Edits to a minibinder against a CopZ zinc binding domain-containing protein

The target was a CopZ zinc binding domain-containing protein from Desulfobacterales.

Target sequence: MTHQIEVIVKCPNCGKSLMNPSVQVDNLPSIELEAVIENKKGRIYLSQIYGSYNKVFEGVDDIPDAVVQCACPFCHDLLPIVKTCTCKAPVASVNLALGGSVNFCTRNGCKGHSLEFENSDDAFKLFLDRDESRYL

Starting binder sequence: NLKKLGLNIKFKLINDDGVNEATIDIKNKGKTKKDKDEAKELIRLFLRALLRFRDSLSDEELRKSLEKEIYEQAKKFGIEDVDEDQ

The predicted pose of the binder on its target:
């Protein structure tokens, strides 16, 4: 059986957790963001599973190929843009609670993602089984 | 604990159309043989965990890139049993 990674993320600007257990994606707590699509405001809920592209839109339409402007629901700052995706849309970033970052393309339907971390005991635990992580 | 052992791990996965790559950079700067040996065991566990994670990746190019990085790091640190499930 494959080993999946469940990311826990926080806002890079204010540091608050972006996890929302009340709205689930993939039967897990979601990553909650404010979303602006074509000047309409709402929410987008992303999967906690790295590599899952499942998502839920609230208050805005699920418009294929639209660029979603993402912000923290707590401080309302736009997520940092760390690069331009090959599809030409901005790539936004959130911080892993355990250290590192997850980056995702803001074009709805684009599968551009990246994950990176360095030099953190806690981020190392993303990859270990529960029993393995107890030895850290 | 990574910092106490002088162990530094950088890890990056990129899933982007036309760019599917993994990067692993591990440095073992332990001051004692005990710390270096303990760090080597942690490196082995990390690389084995990455092999398990590799199977969850749907993109074949990314899987191959990650596998290459895992084995390159294993060779760098003299770890010969990274893919052993026993």
């Amino acid at each position: 059986m494959t080993h999946q990674i469940e990311v826990i993320v926080k806002c890079p600007n204010c540091g608050k957790s972006l996890m929302n257990p009340s709205v689930q994606v993939d039967n897990l707590p979601s990553i909650e963001l404010e979303a602006v699509i074509e000047n309409k405001k709402g929410r987008i809920y992303l999967s906690q599973i790295y590599g899952s592209y499942n998502k839920v839109f609230e208050g805005v339409d699920d418009i294929p190929d639209a660029v979603v402007q993402c912000a923290c629901p707590f401080c309302h700052d736009l997520l940092p843009i760390v690069k331009t995706c090959t599809c030409k849309a901005p790539v936004a970033s959130v911080n892993l609670a355990l250290g590192g970052s997850v980056n995702f393309c803001t074009r709805n339907g684009c599968k551009g993602h990246s994950l990176e971390f360095e030099n953190s005991d806690d981020a190392f635990k993303l990859f270990l089984d529960r029993d393995e992580s107890r030895y850290l | 604990n990574l910092k106490k052992l002088g162990l530094n791990i950088k890890f990056k996965l990129i899933n982007d159309d036309g760019v599917n790559e993994a990067t692993i950079d591990i440095k073992n700067k332990g001051k004692t043989k005990k710390d270096k040996d303990e760090a080597k065991e942690l490196i082995r566990l990390f690389l084995r965990a990455l092999l398990r994670f590799r199977d969850s990746l749907s993109d074949e190019e990314l899987r191959k890139s990650l596998e290459k990085e895992i084995y390159e790091q294993a060779k760098k640190f003299g770890i010969e049993d990274v893919d052993e499930d026993q």

Every structure and effect described here was computed, and none was measured.

1. With N1D/F46S introduced, the predicted verdict for binding was impairment. Binder N1 had touched target D121, and helical F46 had rested against target F117, F124 and F127. The mutant could not be placed reliably. Serine probably left that aromatic patch uncovered, although neither edit was tested alone, and the starting design remained the incumbent.

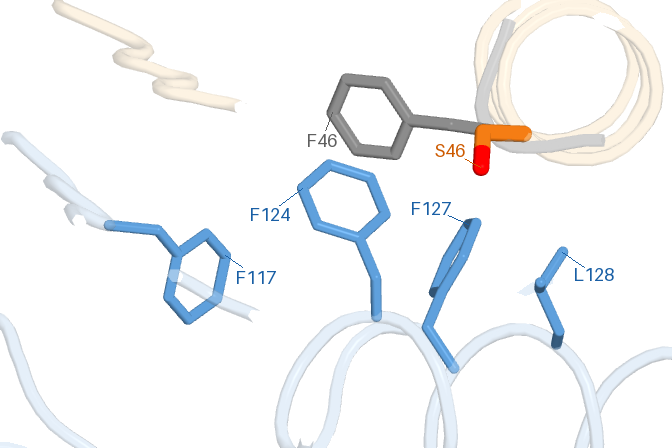
F46S beside target F117, F124, F127 and L128, with the old side chain gray, the new one orange and target residues blue. Each close-up shows one of several predicted models, with close polar atoms joined by dashes; the text counts only contacts that most of the models share.

2. Carrying K12M/D16S, the binder was expected to bind less readily. On its first strand, K12 had formed a salt bridge with target E116, and D16 had hydrogen-bonded to target T86. Methionine cannot form that bridge and serine has less reach, but the mutant's position was too uncertain to show which mattered.

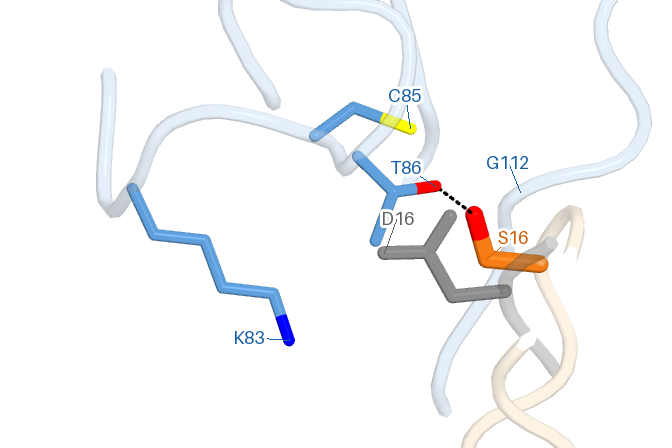
D16S near target K83, C85, T86 and G112.

3. It seemed that F11H/N15Q left predicted affinity far lower. Binder F11 had lain among target L115, F117 and F127, while N15 had hydrogen-bonded to target Y50 and the H113 backbone. No dependable arrangement emerged. Polar histidine plausibly suited the hydrophobic site poorly, though the longer glutamine may also have contributed.

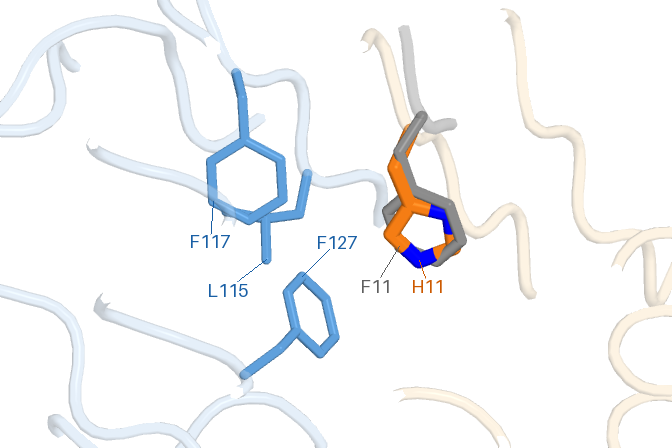
F11H with target L115, F117 and F127.

4. Under L13R/D17L, the modelled interface became weaker. Binder L13 had leaned against target Y50 and paired its backbone with L115, and the backbone of loop residue D17 had bonded to target T86. The binding mode was again unresolved, so a penalty for placing charge in the leucine's site remained an inference.

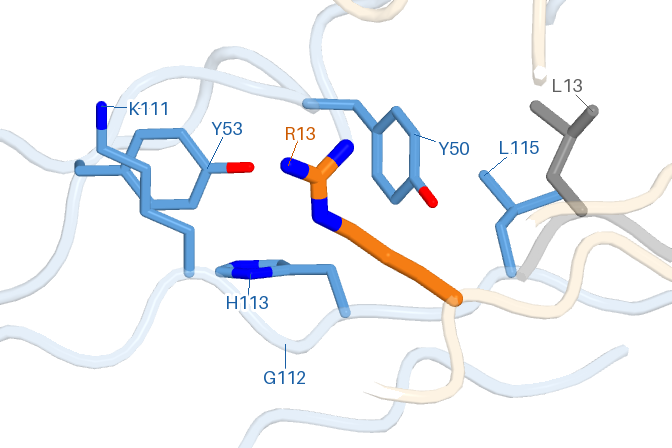
L13R laid onto the earlier design's pose, near target Y50, Y53, H113 and L115.

5. L2M/F11L, compared with the incumbent, produced roughly equivalent predicted binding. Binder M2 kept the backbone bond to target D121 and reached N119 and F124. L11 retained target F117 and F127 but lost L115, which binder L13 now touched. Leucine thus appeared an adequate hydrophobic substitute in this pairing, but the edits were not kept.

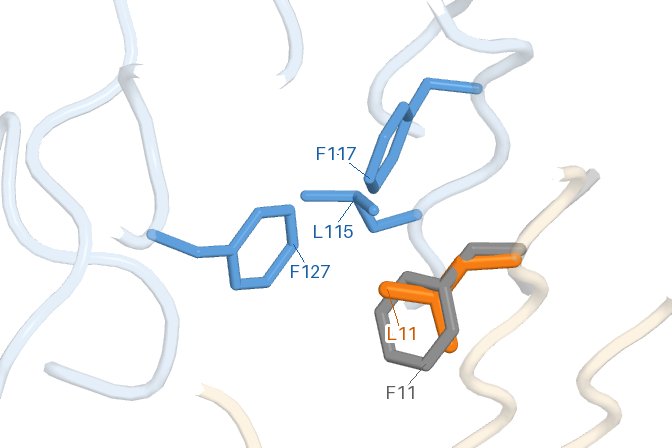
F11L with target L115, F117 and F127.

6. Versus the incumbent, L2Y/K10W was predicted to bind about equally well. Binder Y2, like the leucine, stayed against target D121. W10 kept the lysine's contact with target E118 and added a hydrogen bond to E116, while binder K12 lost its salt bridge there. These changes may have offset one another, and the incumbent stayed.

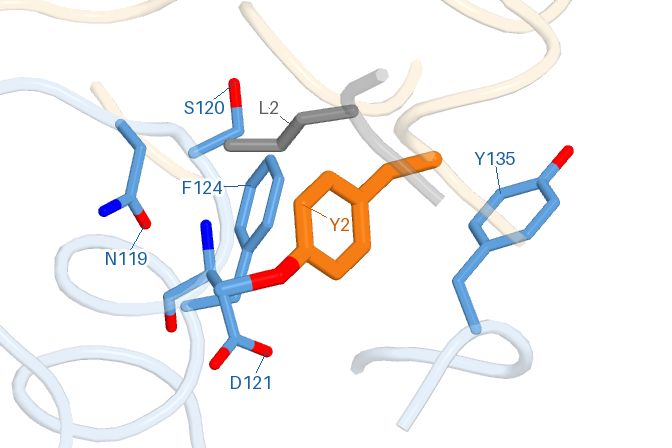
L2Y near target N119, S120, D121, F124 and Y135.

7. When E38Y/S58E was introduced, the computed verdict was improvement. Neither position had held a persistent target contact. Y38, on the binder's first helix, now hydrogen-bonded to the backbone of target Y135, while loop residue E58 only grazed target Y53. Binder L2, L7 and N8 gained contacts at target S120 or E118, although the N15 bond to target Y50 and the L42 contact with target L136 disappeared. The tyrosine's reach offered a plausible, unisolated explanation. This mutant became the incumbent.

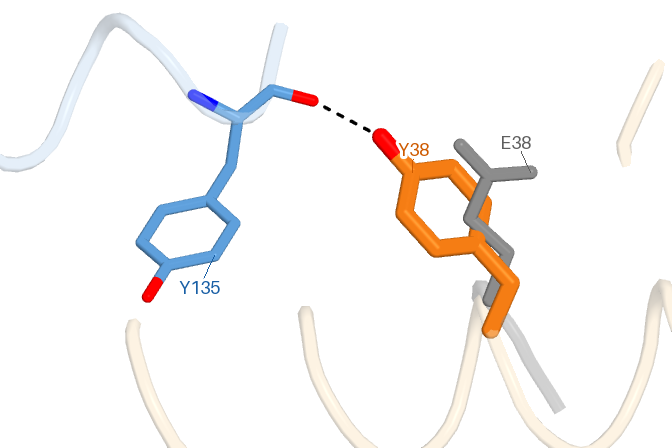
E38Y beside target Y135.

8. Bearing E69K/V82I, the binder was predicted to bind far more readily. Position 69, in its second helix, and position 82, in a loop, made no lasting target contact before or after. Binder L42 regained target L136, while L45 lost target E132. These small shifts did not explain so large a gain, which may have arisen through the binder's own fold or charge. Both edits were carried forward, alongside E38Y/S58E, in the new incumbent.

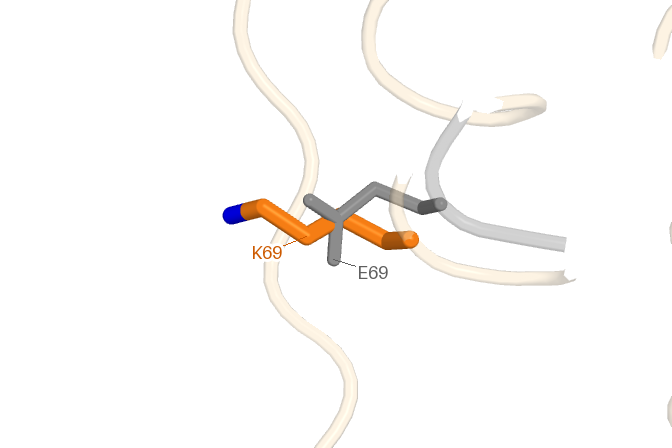
E69K, with no target residue close enough to be drawn.

9. D16W/F53Y appeared to leave predicted affinity lower. Binder W16 spread across a target surface including K83, C85 and H113, but gave up the aspartate's hydrogen bond to T86. Binder Y53 kept the phenylalanine's contacts with target I5 and F127. Broader contact evidently did not compensate for some cost, perhaps the lost bond or a hydroxyl in hydrophobic surroundings.

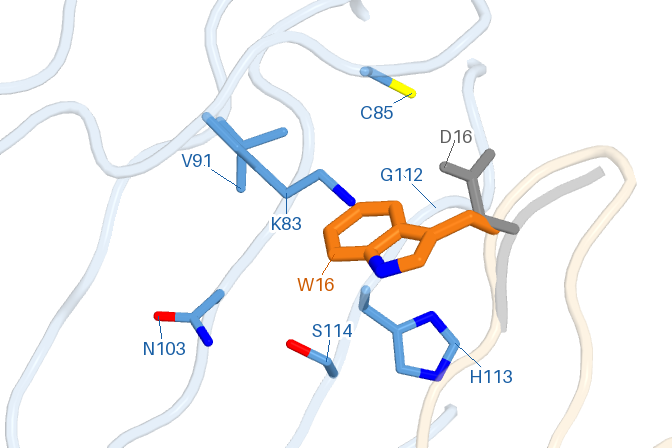
D16W among target K83, C85, V91, N103, G112, H113 and S114.

10. Under L13I/L45S, the interface was computed to be weaker. Binder I13 preserved the Y50 contact and backbone pairing with the target, and added side-chain contact with L115. On the helix, S45 touched target L128 instead of Y135, and binder L42 lost target L136. Reduced hydrophobic cover of the target's C-terminal end seemed the likelier cause.

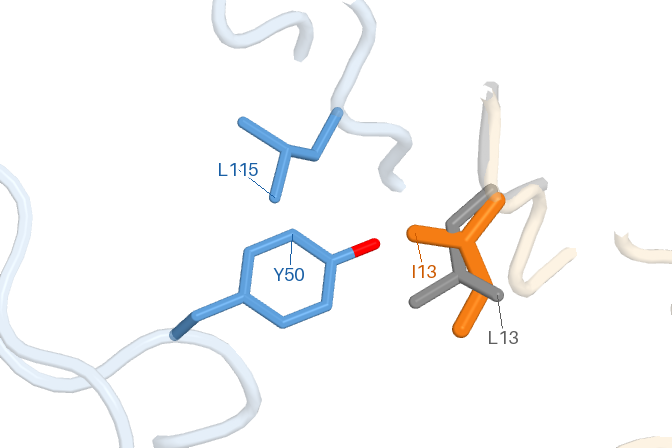
L13I with target Y50 and L115.

11. I9A/L45Q produced looser predicted binding than the incumbent. Binder I9 had contacted target S120, A123 and F124. Alanine kept only F124 among these side-chain contacts, and its backbone bond moved from target N119 to S120. Binder Q45 still met target Y135. The small residue may have unsettled the strand, though both polar replacements of L45 had now accompanied predicted losses.

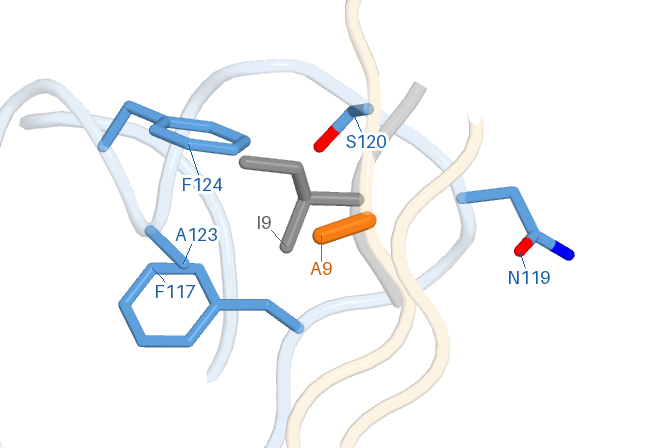
I9A near target F117, N119, S120, A123 and F124.

12. Versus the incumbent, D16S/E58R was predicted to bind far worse. Binder S16 kept the hydrogen bond to target T86 but fitted against it less closely. E58 had only brushed target K111, and R58 found no stable partner, while binder N15 lost its bond to the K111 backbone. Removing acidic groups near target K83 and K111 may have been costly, but the contacts alone hardly explained the magnitude.

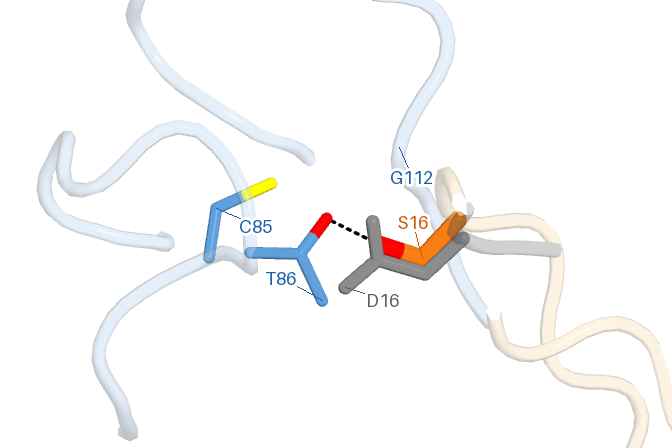
D16S near target C85, T86 and G112.

13. With F11M/L50M introduced, the modelled verdict was impairment. Binder M11 held target F117 and F127 but not L115, and M50 touched target F127 as the leucine had. Since the tolerated F11L had also lost L115, that loss was an insufficient explanation. Flexible methionines may have fitted the aromatic patch less firmly.

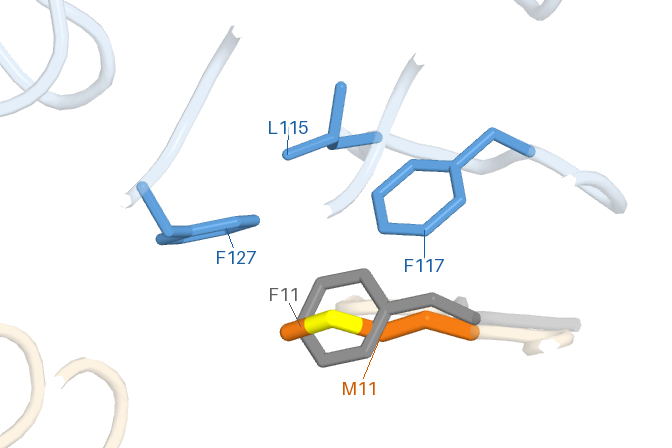
F11M with target L115, F117 and F127.

14. Carrying Y38R/F53L, the binder was expected to bind much less readily. Its R38 only skimmed target Y135, without the tyrosine's hydrogen bond, while L53 still met target I5 and F127. Binder I9 lost its backbone bond to target N119, and F11 lost target L115. Either the missing bond at 38 or the smaller side chain at 53 could have loosened the wider fit.

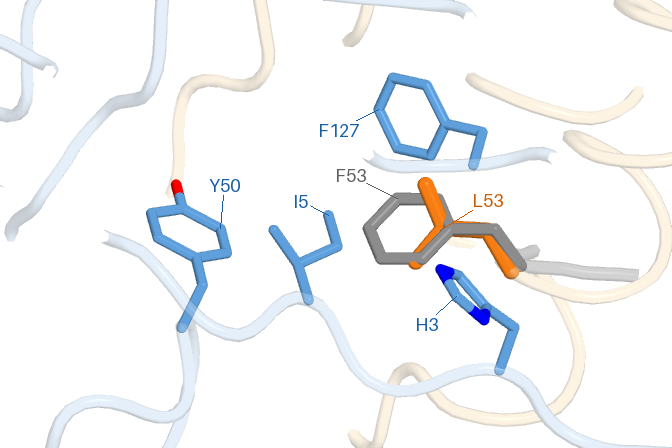
F53L among target H3, I5, Y50 and F127.

15. It seemed that N8Y/F11M left computed affinity much lower. Binder N8 had scarcely met target E118 and N119, whereas Y8 bonded through its backbone to S120. M11 again kept target F117 and F127 without L115. Binder I9 lost its pairing with target N119 and L13 lost target Y50, suggesting a disturbed strand, for which neither edit could be blamed separately.

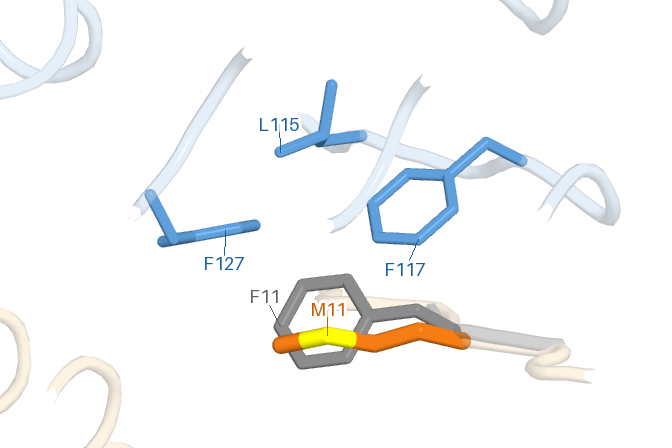
F11M beside target L115, F117 and F127.

16. Under K12R/R52L, the predicted interface became far weaker. Binder R12 preserved the salt bridge with target E116. Helical L52 still touched target H3 but could not replace the arginine's bridge to E132, making it the more probable culprit. The bonds from binder I9 to target N119 and from binder Y38 to target Y135 also vanished.

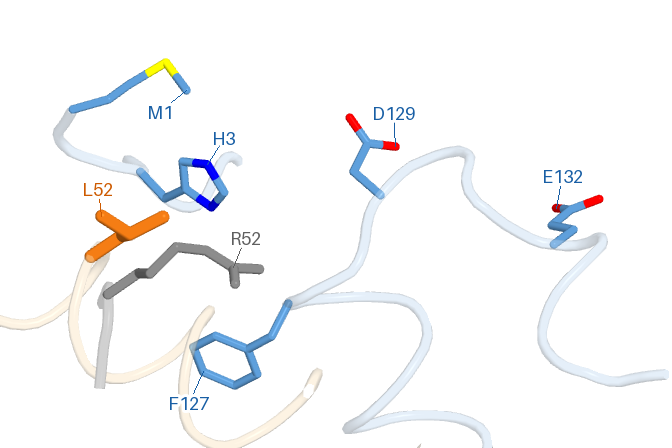
R52L near target M1, H3, F127, D129 and E132.

17. K10A/F46Q, compared with the incumbent, produced much looser modelled binding. Binder A10 retained little of the lysine's contact with target E118. Q46 met target F124 in place of A123 and F127, and the binder shifted, losing contacts around target S120 and D121. As with F46S, a polar group seemed ill suited to this patch, though K10A may have shared the cost.

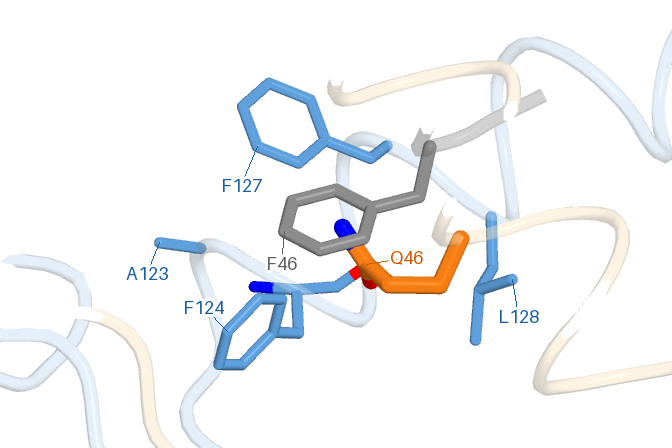
F46Q with target A123, F124, F127 and L128.

18. Versus the incumbent, D17T/A49K was computed to bind far worse. Binder position 17 remained in only faint contact with target T86. A49 had sat against target F127, and lysine added contacts with H3 and L128 and salt bridges to D129 and E132. However, binder I9 and F46 lost target A123, and L42 lost target L136. The long side chain may have wedged the helix away despite its favorable charge.

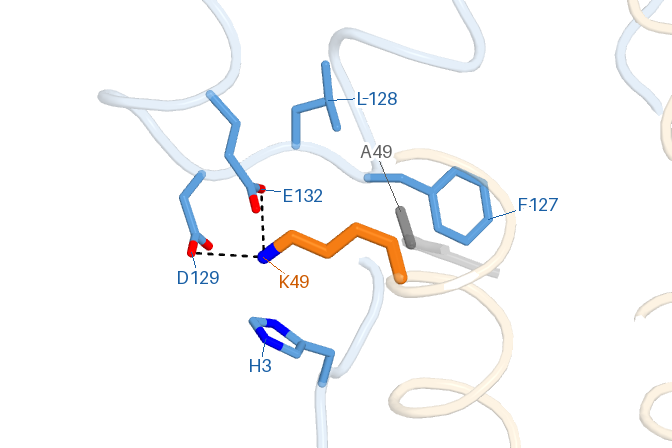
A49K among target H3, F127, L128, D129 and E132.

19. When I9Y/A49H was introduced, the predicted verdict was severe impairment. Binder I9 had fitted against target S120, A123 and F124, and A49 against F127. The mutant had no reliable placement. Both edits added bulk at close contacts, so crowding was a reasonable inference.

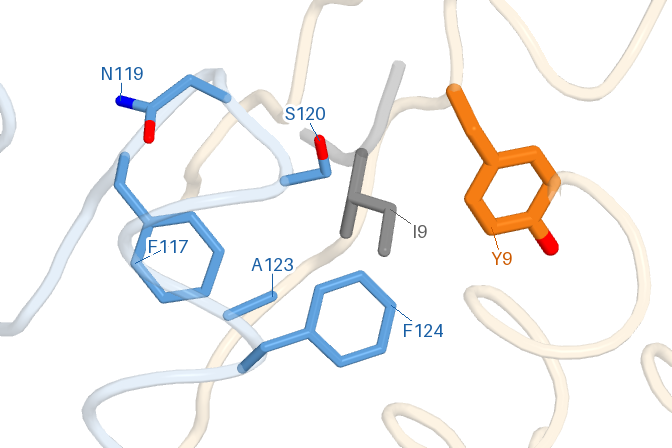
I9Y laid onto the earlier design's pose, near target F117, N119, S120, A123 and F124.

The best design overall was mutant 8, carrying E38Y/S58E/E69K/V82I. It had a confidently modelled interface and was predicted to bind far better than the starting design.

Final binder sequence: NLKKLGLNIKFKLINDDGVNEATIDIKNKGKTKKDKDYAKELIRLFLRALLRFRDSLEDEELRKSLEKKIYEQAKKFGIEDIDEDQ

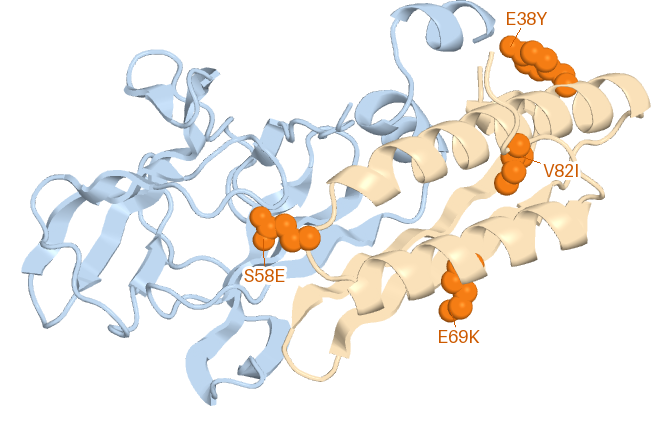
The whole final complex, with the target pale blue, the binder pale orange and side chains that differ from the start as orange spheres.

Because edits came in pairs, the preferences at single positions remained inferences. The predictions favored a binder strand whose positions 9, 11, 13 and 15 paired with the backbone of target N119, F117, L115 and H113. That strand was best served by a medium-sized hydrophobic residue at 9, phenylalanine or leucine at 11, leucine at 13, and aspartate at 16 facing target T86. Binder positions 2 and 10 accepted larger side chains.

On the binder's helix, the predictions favored F46, L50 and F53 over the hydrophobic patch centered on target F127, with a small alanine at 49. They also favored L42 and L45 against target L136 and Y135, Y38 bonded to the target Y135 backbone, and R52 opposite target E132. E58, K69 and I82 belonged to the favored binder despite little or no direct contact. The changes to avoid were polar residues at binder positions 11, 13, 45 and 46, methionine at 11, a much smaller or larger residue at 9, bulk at 49, and removal of the charges at 16 and 52. Additional contacts did not by themselves improve predicted binding.